# Substitutions in a minibinder against the ATP synthase epsilon chain

The target is the bacterial ATP synthase epsilon chain: MNNKINFDFVSPEASIVSSEVDMVLIPGIDGDAGILPDHAPFMTTLRQGIVEVTFEQGNVKKYLVEGGFADITQDKMTILAETSLNLSDTDSKVLKSELDIINEKLASAEEDEKVLLDERKSLIENFI

The starting binder is: SEEAERERQRRLRHLRRAIRIAERMLRRVLRKLRESGDGEDNAKLERNKRVVESMLRKFRRKFREAARQA

Predicted structure:
Amino acid sequence: MNNKINFDFVSPEASIVSSEVDMVLIPGIDGDAGILPDHAPFMTTLRQGIVEVTFEQGNVKKYLVEGGFADITQDKMTILAETSLNLSDTDSKVLKSELDIINEKLASAEEDEKVLLDERKSLIENFI
Amino acid sequence: SEEAERERQRRLRHLRRAIRIAERMLRRVLRKLRESGDGEDNAKLERNKRVVESMLRKFRRKFREAARQA
């Protein structure tokens, strides 16, 4: 009787989440996926996008990732992200300064980087 | 300084954990590739393998850089 996901969300610089959660929505490269308890085993590469984690009491937090990998097994769900920004727990002033940094990078970015920076900017702006 | 060394050690611990997780994920992808056989989903599994391998190489490089004292 497992009503929770044993969820581990890690980057090279931090353990972002390590707890039981109700649901995880991931930006899979082949499409968004909602992971509930007892989801079938599944693996996917993650694109840049929002990882949305639903904790107890409907407490939802959103994390911006710049790529990664998700692995769902019978016992555990693990996300390994290259970078992570906790949009939900970051002050809007800090998020606005992140937008300023992105705009500065856009001034000298090559085409491939520009596409990713524009996408990151939109994701932050739509969250604010 | 002591503060810089504590931060370096914390970064090394996180990188070790990330490396161990990536290694586990790679073993699972490789196992699924062997079990899959023909290749109906082999393109997806090969893509997953390449992504995990790339992340593992990146994390190992960052670990070596952080382990250097200079």

Nothing here has been assayed: every structure and every effect on binding is a model's prediction.

## R47L and F59K

Do the binder substitutions R47L and F59K favour or disfavour binding? They are predicted to disfavour it relative to the reference, meaning the best design so far, here the starting one.

Both lie on the binder's second helix. R47 forms a salt bridge with target D30, and F59 rests against the target's nonpolar P12 and L80. The candidate cannot be placed reliably on the target, so either loss might be responsible.

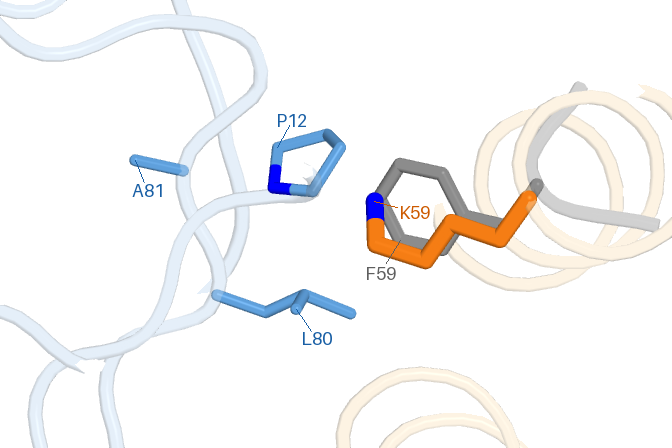
F59K near target P12, L80 and A81, with the old side chain gray, the new one orange and target residues blue. Each close-up shows one of several predicted models, with close polar atoms joined by dashes; the description keeps to bonds found in a majority of the models.

## H14N and S54Y

Would the H14N and S54Y candidate bind less well than the reference? No, it is predicted to bind better, and it becomes the reference.

On the first helix, H14 lies against target E13 and A14. Asparagine stays against E13 and hydrogen-bonds to its backbone. On the second helix, Y54 grazes target E82, where serine had no steady partner. Binder R28 also gains contact with target M43. The hydrogen bond is a plausible cause, but neither substitution is tested alone.

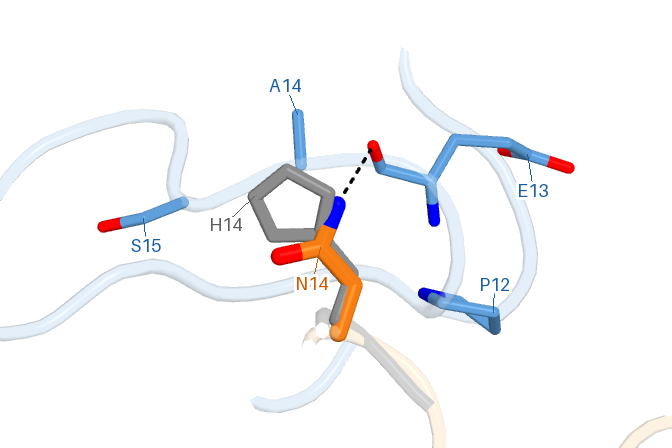
H14N beside target P12, E13, A14 and S15.

## L15V and M55R

Would L15V with M55R hurt how this binder sticks? Yes, the pair is predicted to hurt badly.

V15 keeps leucine's contact with target P12 and adds a hydrogen bond between their backbones. M55 lies against target G68 and L80, which arginine abandons for a salt bridge with target E82. That charge pair probably repays little of the lost nonpolar packing, although valine may share the blame.

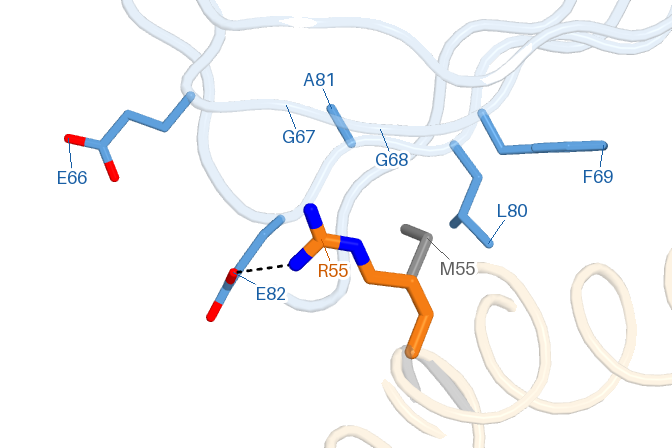
M55R among target G68, F69, L80 and E82.

## A18R and F59A

Is the A18R and F59A candidate worth synthesizing for tighter binding? No, it is expected to bind far worse.

Binder A18 just reaches target P12 and L80, the same residues that binder F59 covers. No dependable arrangement emerges for the candidate. Arginine may crowd a tight space, while alanine at 59 removes the ring's broad nonpolar surface.

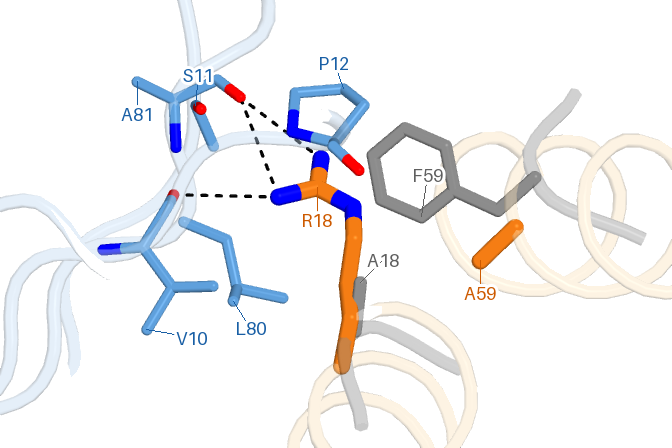
A18R and F59A near target V10, S11, P12 and L80.

## A18S and V52L

Are A18S and V52L likely to harm binding? No, they are predicted to be beneficial, and both are carried forward.

Serine, scarcely larger than alanine, adds a hydrogen bond to the backbone of target S11. L52 meets target F69, as valine did. Elsewhere, binder M55 gains target E82 and binder R28 loses target T73. The new hydroxyl, a snugger fit by leucine, or both could explain the gain.

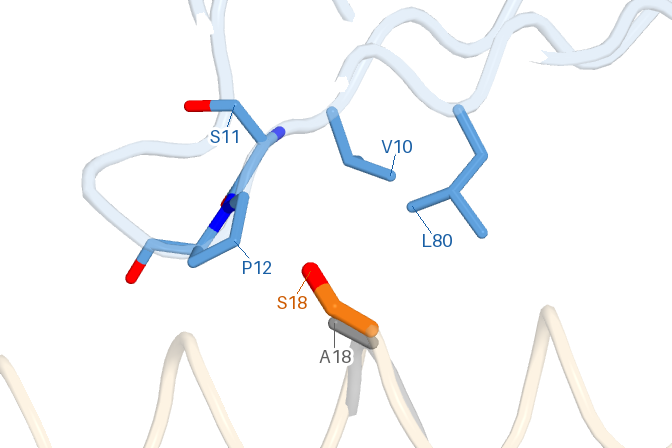
A18S beside target V10, S11, P12 and L80.

## K62E and F63Y

Can K62E with F63Y be regarded as beneficial for engaging the target? No, the pair is modelled as strongly detrimental.

On the second helix, K62 only brushes target E13, and F63 has no steady target contact. Glutamate might repel E13, but the candidate's placement is uncertain, and such sparse contacts do not explain so large a loss.

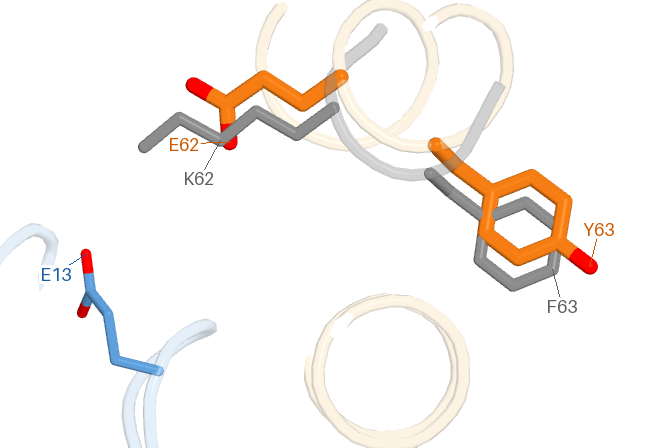
K62E and F63Y with target E13.

## L15K

Does L15K favour or disfavour binding? It favours binding in the prediction, and joins the reference.

Lysine preserves leucine's contact with target P12, gains a backbone hydrogen bond to it, and forms a salt bridge with target E13. Its hydrocarbon stem and charged tip seem well suited to a proline beside an acid. Binder S18 also gains target P12 and binder F59 gains target E82, while binder R10 loses its hydrogen bond to the E13 backbone.

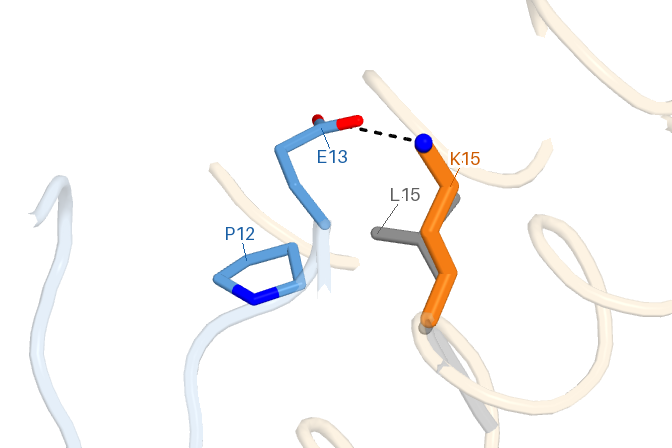
L15K beside target P12 and E13.

## N48W

Would the N48W candidate bind less well than the reference? Yes, far less well, according to the model.

On the second helix, N48 hydrogen-bonds to target T45 and sits against target F69. With tryptophan, no reliable complex is found. This lone substitution suggests that the site needs a compact polar group, which a bulky ring cannot mimic.

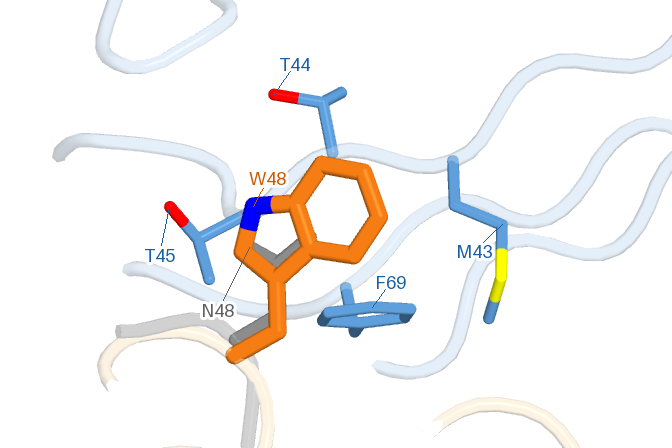
N48W near target M43, T44, T45 and F69.

## I21H and R47N

Would I21H with R47N weaken the binder's hold? Yes, it is predicted to weaken it greatly.

H21 retains isoleucine's target partners V10 and L80 and adds T78, but brings a polar ring onto a largely nonpolar patch. N47 gives up arginine's contact with target I29 and its salt bridge to target D30, merely skimming target T45. Binder R28 also fits less closely against target D71. Either substitution could be costly.

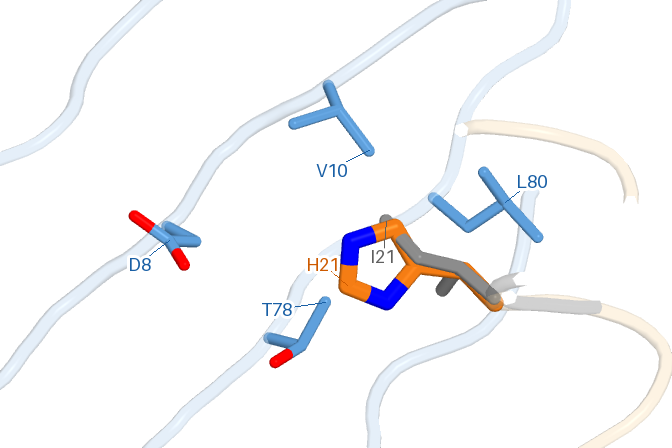
I21H among target D8, V10, T78 and L80.

## R24G and K58G

Is the R24G and K58G candidate worth making for tighter binding? Probably not; predicted binding is about unchanged, and the reference stays.

The glycines remove R24's faint contact with target T78 and K58's salt bridge with target E82, and binder R28 loses packing against target D71. Apparently not every salt bridge matters, perhaps because water competes well for exposed charges.

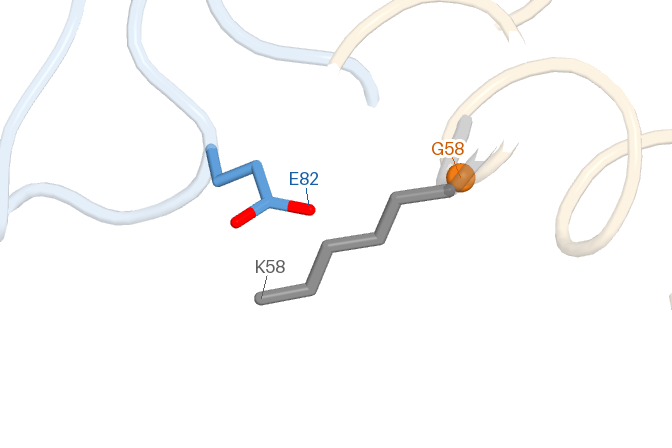
K58G beside target E82.

## F59R

Is F59R likely to be harmful to binding? Yes, it is predicted to be harmful.

Arginine still reaches target P12 and L80, and adds a hydrogen bond to the target's A81 backbone and a salt bridge with its E82. However, binder K15 and S18 lose their packing against P12, and S18 loses its bond to target S11. New polar contacts seem a poor trade for the fit around phenylalanine.

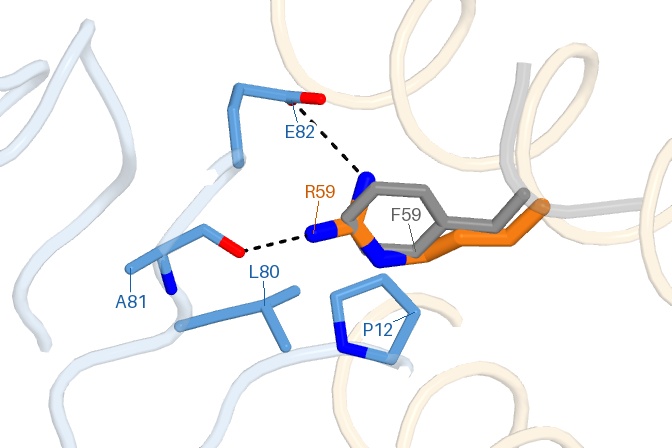
F59R among target P12, L80, A81 and E82.

## R28K and N48K

Can R28K with N48K be counted as beneficial? No, the computed effect is severely detrimental.

On the first helix, K28 keeps arginine's contact with target M43 and salt bridge with target D71, but no longer nestles against D71. K48 stays beside target F69 without the hydrogen bond to target T45. Binder K32 and R47 also lose target M43 and I29, respectively. The missing hydrogen bond is a suspect, though not an isolated one.

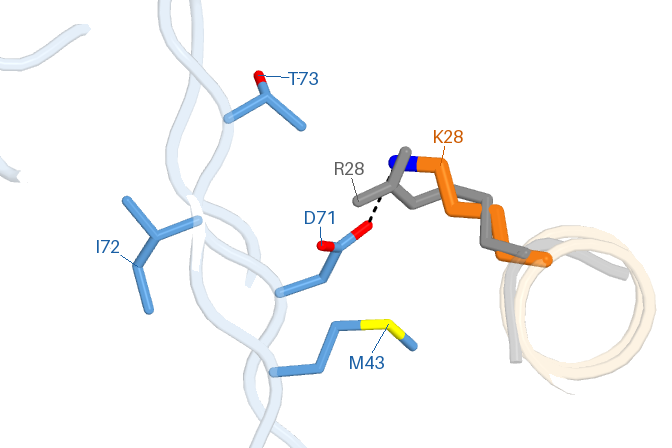
R28K near target M43, D71 and T73.

## K32M and A67E

Do K32M and A67E favour or disfavour binding? They are predicted to favour it, and both enter the reference.

M32 meets target M43 as lysine did, and an uncharged side chain may suit that nonpolar neighbour better. Binder position 67 has no steady target contact before or after. With the partners unchanged, the contacts do not settle which substitution helps.

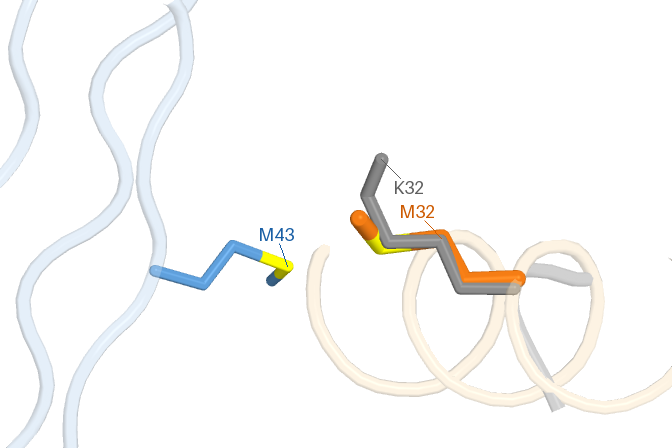
K32M beside target M43.

## R28K and N48K alongside M32 and E67

Would a candidate with R28K and N48K bind less well than this updated reference? Yes, it is expected to bind far less well.

This time K28 retains arginine's contacts with target M43 and D71, yet K48 again lacks the bond to target T45, which points towards position 48. Binder N14 also lets go of target E13, and binder R47 loses its salt bridge with target D30.

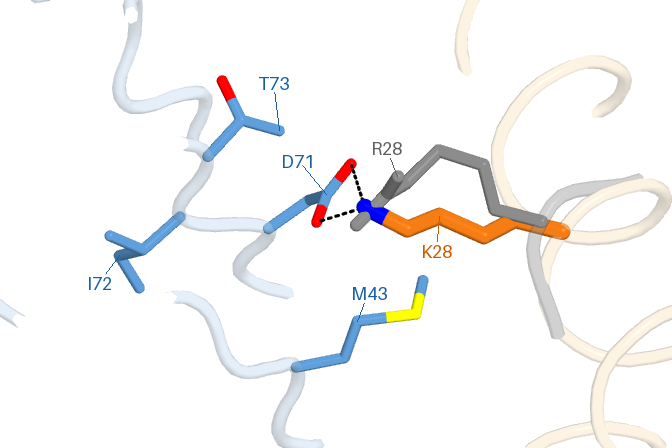
R28K with target M43, D71, I72 and T73.

## A22F

Would A22F hurt how the binder sticks? Yes, it is predicted to hurt a great deal.

On the first helix, A22 makes only glancing contact with target L80. Phenylalanine presses against that leucine, but binder M25, M55 and F59 all lose it. The ring appears to act as a wedge where alanine leaves room for its neighbours.

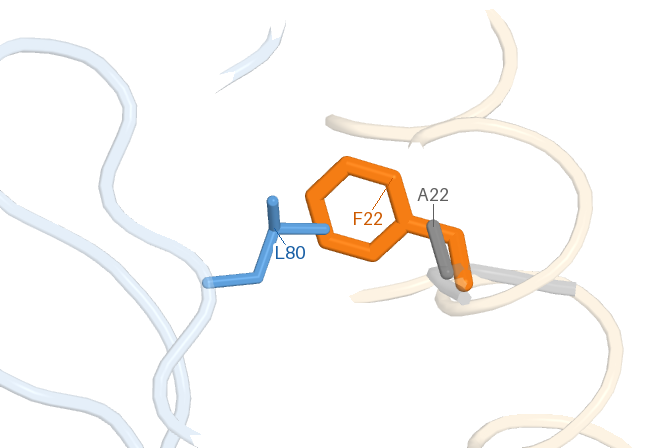
A22F beside target L80.

## R28K and R47E

Is the R28K and R47E candidate worth synthesizing for higher affinity? No, its predicted binding is far worse.

K28 keeps the salt bridge with target D71 but fits against it less closely, and binder M32 loses target M43. E47 reverses the charge that paired with target D30 and has no steady partner. Binder K44 takes over that salt bridge, apparently without making up for the combined losses.

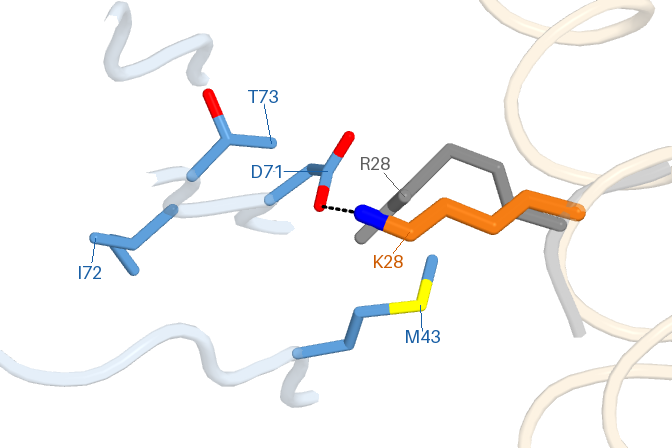
R28K beside target M43, D71 and T73.

## K15L and N48K

Are K15L and N48K likely to harm binding? Yes, the predicted harm is large.

L15 keeps touching target P12 but forfeits the backbone hydrogen bond and the salt bridge with target E13, undoing an earlier gain. K48 lies against target M43 and F69 without bonding to T45. Both substitutions probably contribute.

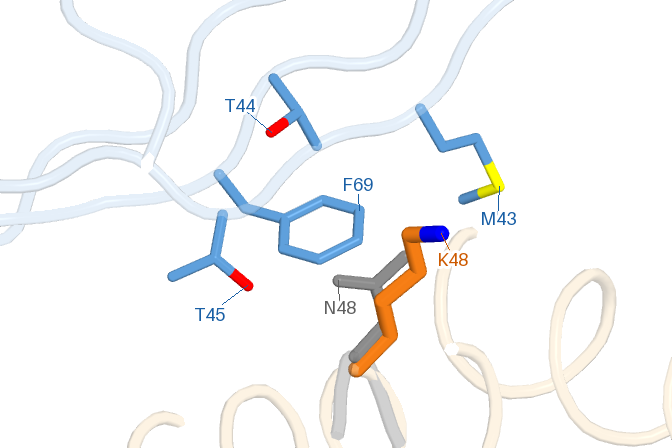
N48K near target M43, T45 and F69.

## N48K and F63Y

Can N48K with F63Y be regarded as helpful for engaging the target? No, the pair is modelled as highly detrimental.

Binder position 63 has no steady target contact with either ring. K48 again trades the bond to target T45 for contact with target M43, while binder R47 and M55 lose target D30 and E82, respectively. N48K is never tested alone, but every candidate carrying it fares far worse.

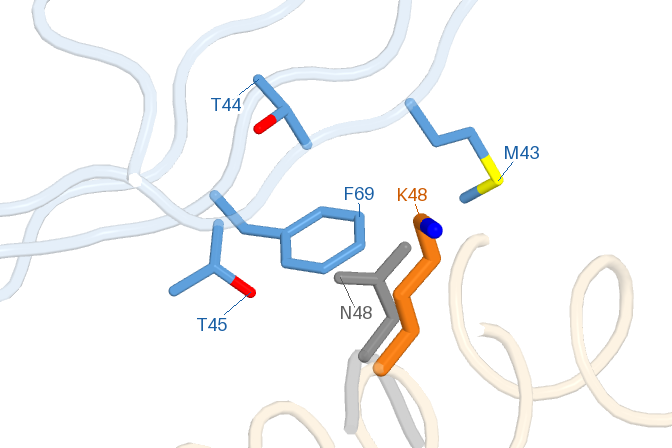
N48K among target M43, T44, T45 and F69.

## The resulting design

The best design carries H14N, L15K, A18S, K32M, V52L, S54Y and A67E, and is predicted to bind far better than the start.

Its sequence is: SEEAERERQRRLRNKRRSIRIAERMLRRVLRMLRESGDGEDNAKLERNKRVLEYMLRKFRRKFREAERQA

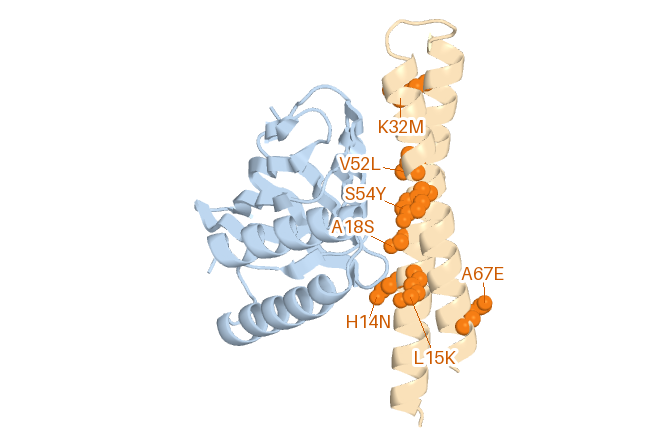
The final complex, with the target pale blue, the binder pale orange and side chains that differ from the start as orange spheres.

## What this target wants from a binder

The predictions favour a nonpolar centre, with binder I21, M25, L52, M55 and F59 covering target V10, P12, F69 and L80. Small side chains at binder 18 and 22 appear to leave room for that fit, and asparagine at 48 supplies a compact hydrogen-bonding partner for target T45.

Around this centre, they favour lysine at binder 15, beside target P12 and E13. Binder N14 and S18 bonding to the target's backbone, and M32 against target M43, have support only from paired substitutions. So does keeping arginines at binder 28 and 47, opposite target D71 and D30. Binder R24 and K58 look dispensable.

The predictions argue against bulk at binder 22, tryptophan or lysine at 48, and replacing phenylalanine at 59. Less directly, they discourage arginine at 18 or 55, histidine at 21 and an acid at 47. Here a new salt bridge seems to pay only when the surrounding nonpolar fit survives.